# Mutating a minibinder against a Streptomyces PP2C family phosphatase

The target was a PP2C family protein-serine/threonine phosphatase from Streptomyces sp. NRRL WC-3549, possibly a single domain of it.

Target sequence: RDVYKRQVPTGGGLQVGGDWYDVIPLPNGRIALIIGDVQGHDVRAAGLMGQLRIALRAYASEGHRPDAVLARASRFLSGLTHAYEPADGEDAVAAARFATCLYAEADPDSGTLDIARAGHPDPVVISVDGTAVIRQTAGGLPLGIETDTDYPTTRVVLGAGETIMLCTDGLIET

Starting binder: QERRIRIKASDSDSEDEEEERLKKKNMLIVFFDLETGQFIPFTIEFDDDDDDDDDLEDLLKEILRDFLEERERIRKQR

Backbone model:
Amino acid sequence: RDVYKRQVPTGGGLQVGGDWYDVIPLPNGRIALIIGDVQGHDVRAAGLMGQLRIALRAYASEGHRPDAVLARASRFLSGLTHAYEPADGEDAVAAARFATCLYAEADPDSGTLDIARAGHPDPVVISVDGTAVIRQTAGGLPLGIETDTDYPTTRVVLGAGETIMLCTDGLIET
Amino acid sequence: QERRIRIKASDSDSEDEEEERLKKKNMLIVFFDLETGQFIPFTIEFDDDDDDDDDLEDLLKEILRDFLEERERIRKQR
Repeated sequence: RDVYKRQVPTGGGLQVGGDWYDVIPLPNGRIALIIGDVQGHDVRAAGLMGQLRIALRAYASEGHRPDAVLARASRFLSGLTHAYEPADGEDAVAAARFATCLYAEADPDSGTLDIARAGHPDPVVISVDGTAVIRQTAGGLPLGIETDTDYPTTRVVLGAGETIMLCTDGLIET
Repeated sequence: QERRIRIKASDSDSEDEEEERLKKKNMLIVFFDLETGQFIPFTIEFDDDDDDDDDLEDLLKEILRDFLEERERIRKQR
């Protein structure tokens, strides 16, 4: 039987398995919303996720634009996986780790979000009457695949009473 | 085909429980209400079986209903 749980909101974020989100207050009332999924379910993937979350928080807090945040995070993750020394007999390509990520900078005063995506599902807009519609955004490759991937920023404007839904795709994980 | 999903809310101090959690799939859903600045997270825990997506769609509809009710409650407090 399928079950779900409403989580108690925190100011920091949540990590479940290889999935995480972070909510980071920014200057001028803006908010960084980060959701992502690291490939794999082992201890190494968990360690990489922890390092990636810290790096993303640092880049966001320094005021980088969403595209720059993800570009820097991709380079950071690539550096971590290249520094990993595979055990004897382990294929270096099979040891590589990638992550999907969506980074959104929300401005509640203007009702806008600036969104960059690295291989992550598009956001969903929930209208006042509860209708859910996928909002297509520009994106790039998952983090860690290429060091110089572009992550174009898409601006999403929410109308009065609209909300945004971000999700990980648990059915597509490796 | 049948899907079984369990939510674990308690702390774990066992390696066996950590290994069991690693075998399960999770879906993380976060709603952000721009009007209130509130966010409402949900987690879905799946068993590691090959159930079809019908149960997931019903569960997502239920989650959406729960979110809409919570959004209305928060907005009335304002």

However plausible they seem, all structures and binding effects here were computed, not measured.

## The binder's two strands

Trial 1 gave the binder valine in place of Glu15, asparagine in place of Glu18 and isoleucine in place of Val30, and was disfavored by the calculation. Positions 15 and 18 had no steady target contact before or after. On the first strand, Ile30 kept valine's contacts with target Tyr21 and Leu166 and also reached Ile35. Elsewhere, binder Arg71 and Arg75 lost hydrogen bonds to the target backbone, which may have outweighed that gain.

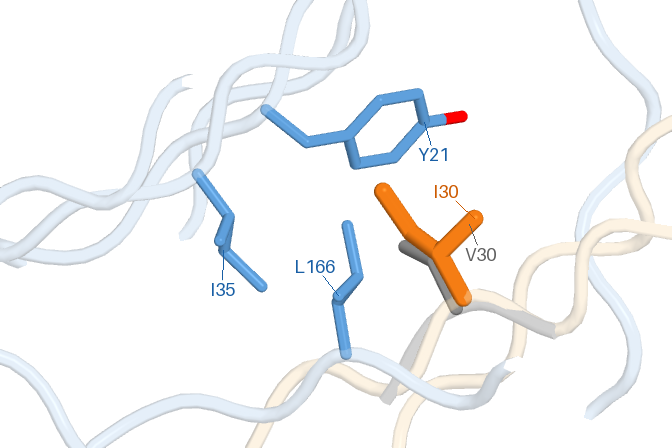
Isoleucine in place of Val30 near target Tyr21, Ile35 and Leu166, with the old side chain gray, the new one orange and target residues blue. Each close-up shows one of several predicted models, with close polar atoms joined by dashes; a bond that most other predictions lack is treated as absent in the text.

Trial 2, with threonine in place of Lys25, methionine in place of Glu35 and leucine in place of Phe42, was predicted to be severely damaging. No reliable binding arrangement emerged. Lys25 and Glu35 had only grazed the target, whereas Phe42, on the second strand, had rested against target Tyr4 and Arg6, making its ring the likeliest loss.

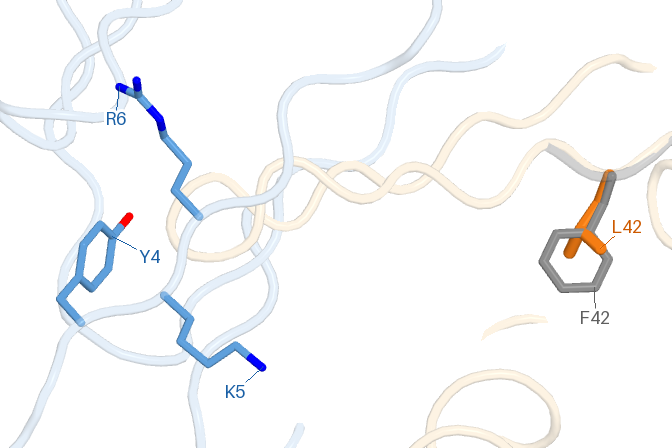
Leucine in place of Phe42, with target Tyr4, Lys5 and Arg6.

Trial 3 combined valine in place of Ile7, leucine in place of Phe42 and isoleucine in place of Thr43, and was predicted to diminish binding. Val7 lost contact with target Val3, and Leu42 kept target Arg6 but not Tyr4. Ile43 found target Leu14 and Val16, giving up threonine's hydrogen bonds to Gln7 and the Lys5 backbone. New hydrophobic contact apparently could not repay the weakened strand pairing.

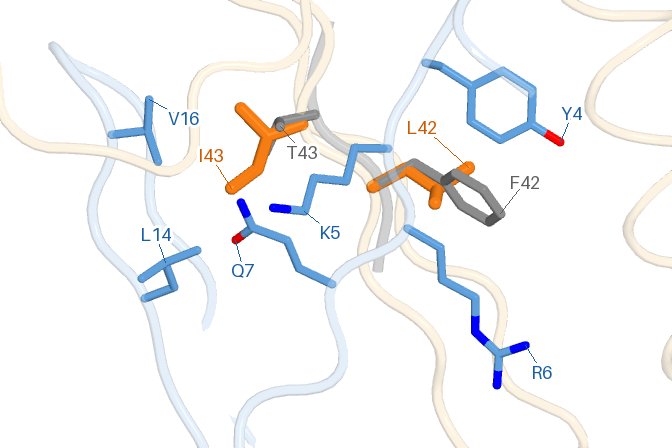
Isoleucine in place of Thr43 and leucine in place of Phe42, with target Tyr4, Lys5, Arg6, Gln7, Leu14 and Val16.

In trial 4, tyrosine in place of Phe39, methionine in place of Leu59 and lysine in place of Arg75 were predicted to be tolerated. Tyr39 preserved the ring's packing against target Pro9, Tyr21 and Val23 and added a hydrogen bond to the Gly12 backbone. Met59 still touched target Tyr4, while Lys75 let go of target Gly161. With no net gain, the starting design remained the running best.

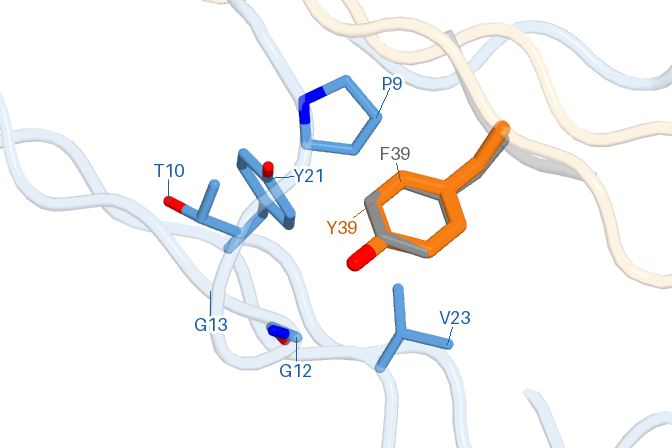
Tyrosine in place of Phe39, with target Pro9, Gly12, Tyr21 and Val23.

Trial 5 introduced glutamine in place of Pro41, phenylalanine in place of Leu59 and arginine in place of Glu62, a set the calculation disfavored. Pro41 had nestled among target Gln7, Pro9 and Tyr21, with a backbone hydrogen bond to Gln7; glutamine engaged only Tyr21. The binder shifted, its Thr43 lost its hydrogen bonds to the target, and neither Phe59 nor Arg62 held a contact. Proline's compact ring probably suited this recess better than a flexible polar chain.

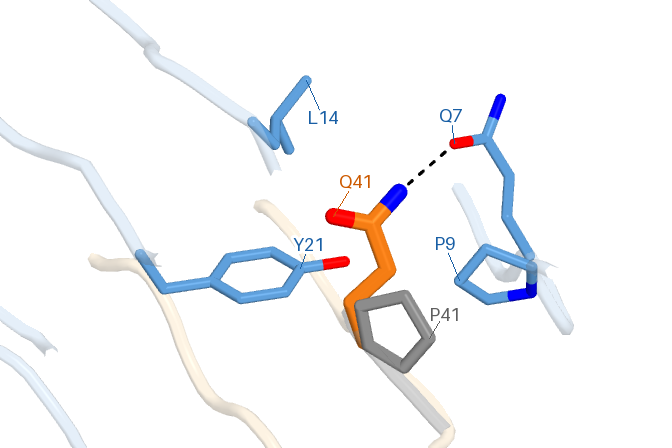
Glutamine in place of Pro41, with target Gln7, Pro9 and Tyr21.

## The second helix and the loops

Trial 6, carrying methionine in place of Lys24, proline in place of Glu70 and glutamine in place of Arg71, was predicted to be damaging. Position 24 had hardly touched the target. On the second helix, however, Glu70's salt bridge to target Arg6 disappeared, as did Arg71's hydrogen bonds to the backbone of target Val128 and Gly161, and the binder moved. Proline may also have distorted the helix.

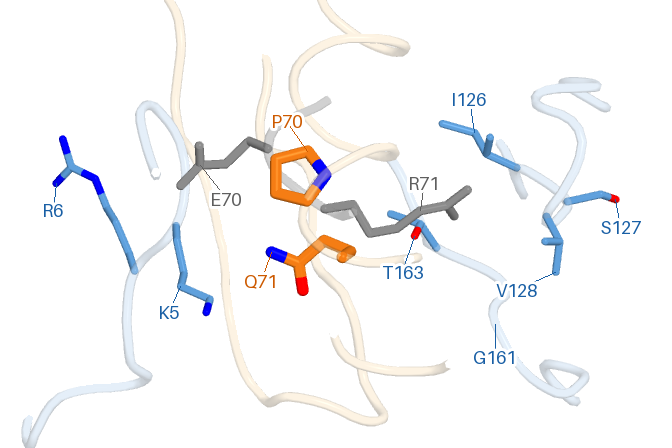
Glutamine in place of Arg71 and proline in place of Glu70, with target Arg6, Val128 and Gly161.

Trial 7 used lysine in place of Leu34, lysine in place of Glu35 and aspartate in place of Phe39, and was strongly disfavored by the calculation. The binder could no longer be placed with confidence. Leu34, in the loop between the strands, had lain against target Pro108, Gly111 and Leu158, and Phe39 against target Pro9, Tyr21 and Val23. Burying charges on these nonpolar patches would probably be costly.

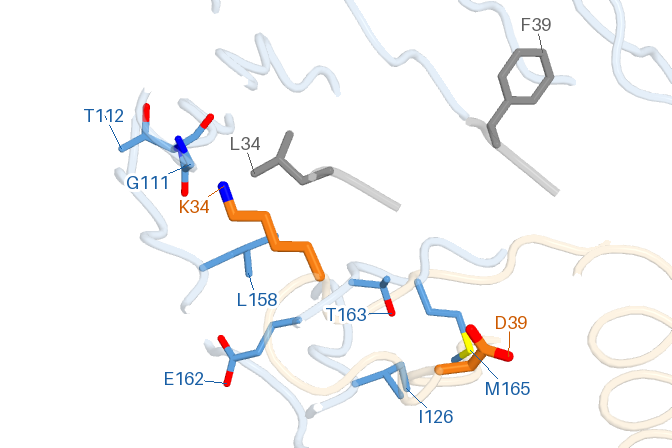
Lysine in place of Leu34 and aspartate in place of Phe39, overlaid on the earlier design's pose, with target residues including Gly111, Thr112 and Leu158.

Trial 8 brought isoleucine in place of Val30, phenylalanine in place of Asp51 and phenylalanine in place of Leu68, and was predicted to boost binding. Ile30 made the same contacts as valine. Loop residue Phe51 reached target Val3, where aspartate had made no lasting contact, and helix residue Phe68 covered target Ile126 as well as Gly130. Since Ile30 had also appeared in the disfavored first trial, the new rings seemed the likelier contributors. All three mutations entered the running best.

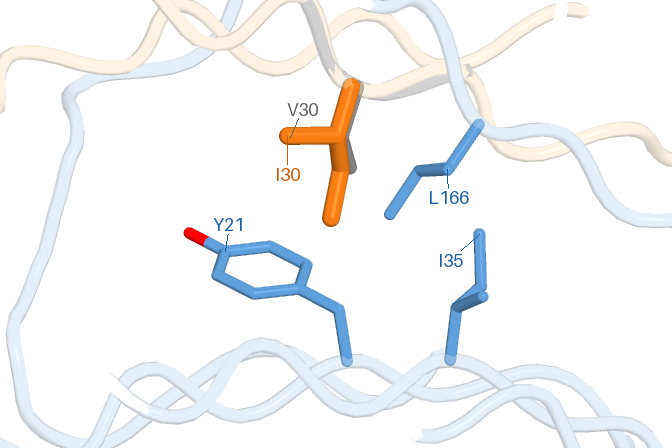
Isoleucine in place of Val30, with target Tyr21, Ile35 and Leu166.

In trial 9, valine in place of Leu64, tyrosine in place of Phe67 and glutamine in place of Arg78 were predicted to be advantageous. Val64 settled against target Ile126, which leucine only brushed in the running best. Tyr67 kept its ring on target Thr163 and added a hydrogen bond to it, while binder Phe68 traded target Gly130 for Val128. Position 78 stayed out of contact. The helix seemed to fit more closely, and this design became the running best.

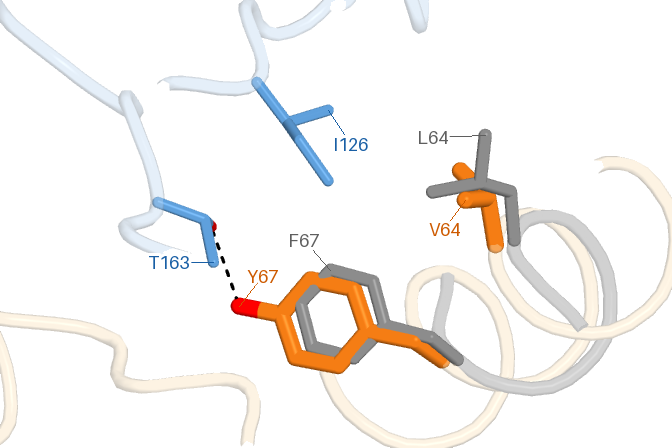
Tyrosine in place of Phe67 and valine in place of Leu64, with target Ile126 and Thr163.

## Nonpolar patches along the strands

Trial 10 tested tryptophan in place of Phe32, tyrosine in place of Thr43 and tryptophan in place of Glu45, and was predicted to diminish binding. Trp32 left target Ile31 and spread onto Pro108, Leu113 and Leu158, while binder Leu34 lost target Thr112 and Leu158, suggesting crowding. Tyr43 lacked threonine's hydrogen bond to target Gln7, and Trp45 lay across target Asp2 through Lys5. Broader contact thus did not ensure a better prediction.

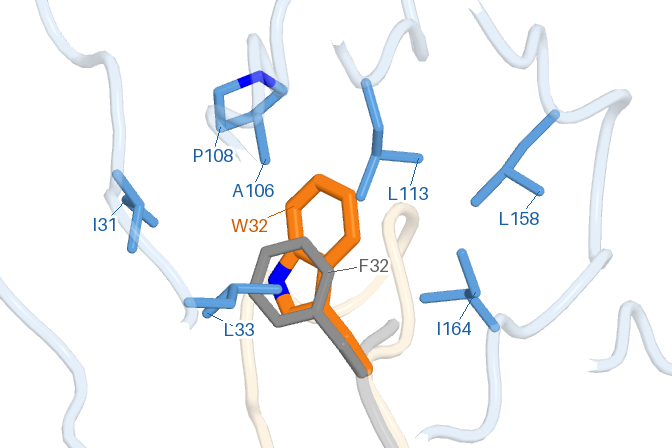
Tryptophan in place of Phe32, with target Ile31, Leu33, Ala106, Pro108, Leu113, Leu158 and Ile164.

Trial 11, with isoleucine in place of Leu34, leucine in place of Phe39 and methionine in place of Ile63, left predicted binding essentially unchanged. Ile34 extended leucine's contacts to target Ala106, Asp107 and Leu113, whereas Leu39 retained only target Tyr21. Met63 stayed on target Tyr4. Gains and losses may have cancelled, and the running best was kept.

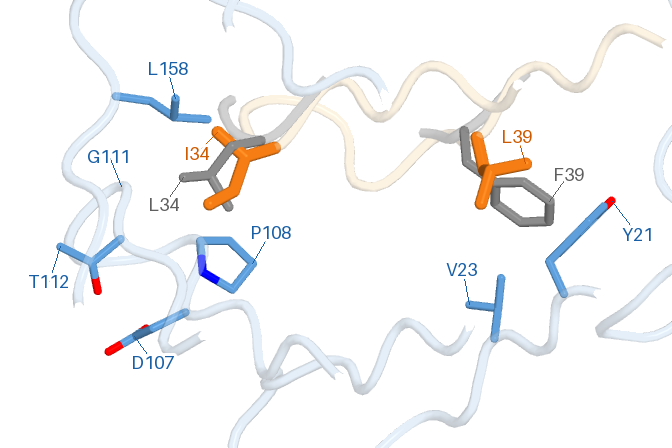
Isoleucine in place of Leu34 and leucine in place of Phe39, with target Tyr21, Val23, Asp107, Pro108 and Leu158.

In trial 12, leucine in place of Arg6, leucine in place of Phe31 and methionine in place of Leu59 were predicted to be highly damaging. Leu31 kept target Thr163 and Met165 but fell short of Ile126. Leu6 lost arginine's faint contact with target Leu171 through Glu173, and Met59 lost target Val3. The binder shifted, loosening its second strand. Met59 had been tolerated earlier, so suspicion fell on positions 6 and 31.

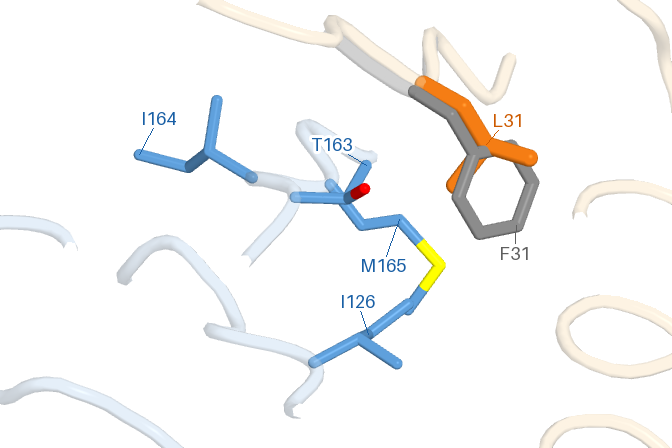
Leucine in place of Phe31, with target Ile126, Thr163 and Met165.

Trial 13 placed glutamate in place of Phe39, arginine in place of Pro41 and leucine in place of Phe42, and was heavily disfavored by the calculation. Glu39 and Arg41 both hydrogen-bonded to target Tyr21 but abandoned Pro9 and its neighbors. Leu42 left target Tyr4 and Arg6, and the binder changed position. The polar bonds appeared a poor substitute for ring packing and the lost backbone pairing with target Gln7.

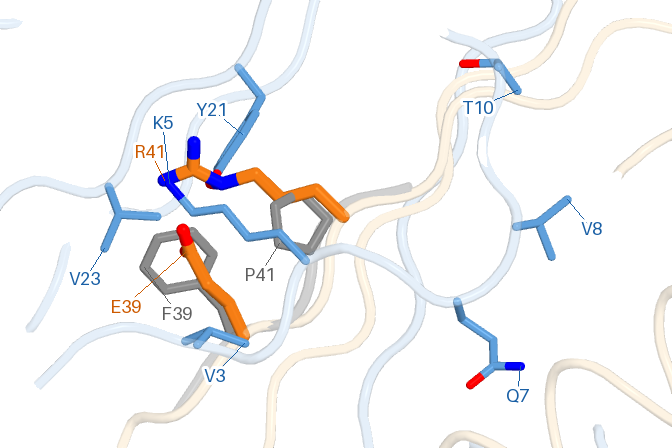
Arginine in place of Pro41 and glutamate in place of Phe39, with target Gln7, Val8, Thr10, Tyr21 and Val23.

Trial 14 combined tyrosine in place of Arg6, tyrosine in place of Phe31 and methionine in place of Leu59, and was predicted to diminish binding sharply. Tyr31 kept phenylalanine's partners, target Ile126, Thr163 and Met165. Tyr6 merely skimmed target Ile134, Met59 exchanged target Tyr4 for Leu171, and second-strand packing thinned. These contacts did not explain so large a drop. As in trial 12, binder positions 6 and 31 changed together, so their effects could not be separated.

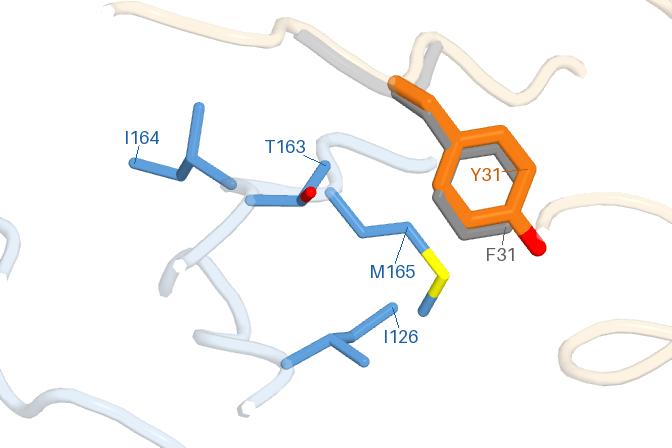
Tyrosine in place of Phe31, with target Ile126, Thr163 and Met165.

Trial 15 had asparagine in place of Met27, leucine in place of Glu45 and tyrosine in place of Leu59, and the calculation disfavored it. Asn27 stayed against target Leu171 and gained a hydrogen bond to Thr168, while Leu45 preserved backbone pairing with target Val3. Tyr59, however, lost target Tyr4, and binder Asp66 lost its salt bridge to target Arg6, suggesting a looser helix contact.

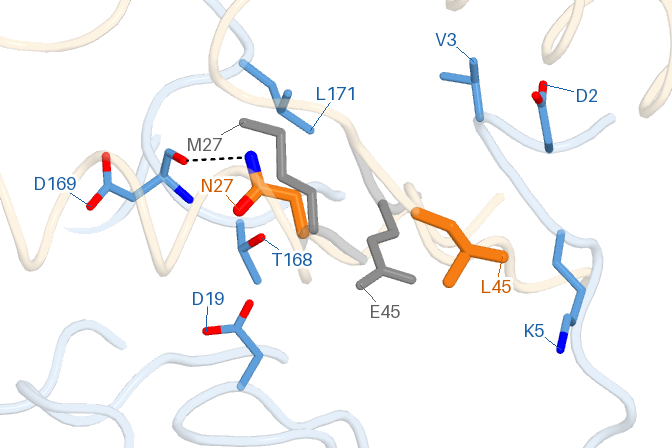
Asparagine in place of Met27 and leucine in place of Glu45, with target Val3, Thr168 and Leu171.

In trial 16, lysine in place of Ile29, aspartate in place of Glu45 and leucine in place of Phe68 were predicted to be very damaging. No dependable model of the complex resulted. Ile29 had packed against target Met165 and Cys167, an unwelcoming surface for a charge. Leu68 had been present in the starting design, so Lys29 seemed the likeliest cause, though aspartate could also have weakened the strand pairing with target Val3.

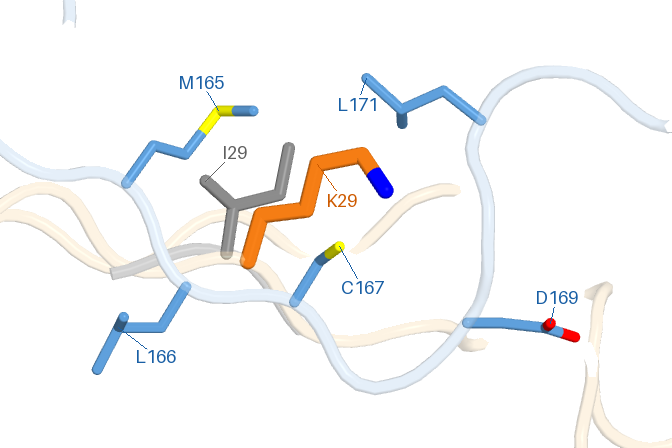
Lysine in place of Ile29, with target Met165, Leu166 and Cys167.

## The interface as a whole

The best design came from trial 9 and carried Ile30, Phe51, Val64, Tyr67, Phe68 and Gln78. The calculation favored it greatly over the start and modelled its interface with confidence.

Final binder: QERRIRIKASDSDSEDEEEERLKKKNMLIIFFDLETGQFIPFTIEFDDDDFDDDDLEDLLKEIVRDYFEERERIRKQQ

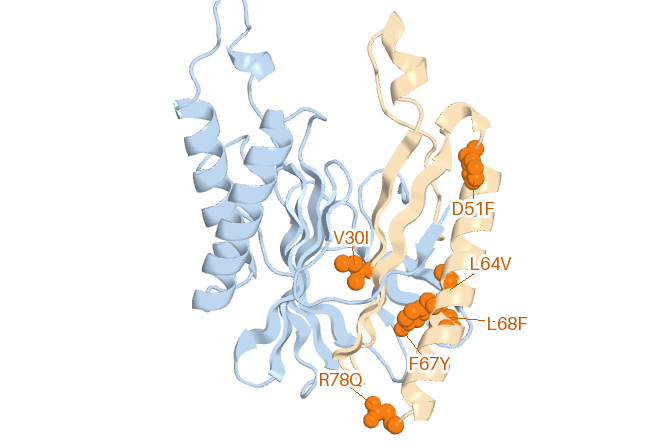
The final complex, with the target pale blue, the binder pale orange and side chains differing from the start as orange spheres.

Because mutations came in groups, preferences at single positions remained inferences. The predictions favored a binder that paired one strand with target Ile164 through Thr168 and another with target Val3 through Gln7. The first strand called for nonpolar side chains at binder positions 28 to 32, including phenylalanine at 31 and 32, followed by leucine or isoleucine at 34. The second suited an aromatic ring at 39, with leucine tolerated in one combination, then Pro41, Phe42 and a hydrogen-bonding Thr43.

Beyond the strands, the favored design set binder Phe51 on target Val3, Leu59 on target Tyr4, Val64 and Phe68 on target Ile126, and Tyr67 on target Thr163. Binder Asp66 and Glu70 complemented target Arg6, and binder Arg71 held the target backbone at Gly161.

The predictions argued against charges at binder positions 29, 34, 39 and 41, leucine at 42, aromatic rings at 59, proline in the second helix, and replacing binder Arg6 and Phe31 together. They also disfavored added bulk that came at the expense of existing packing or hydrogen bonds.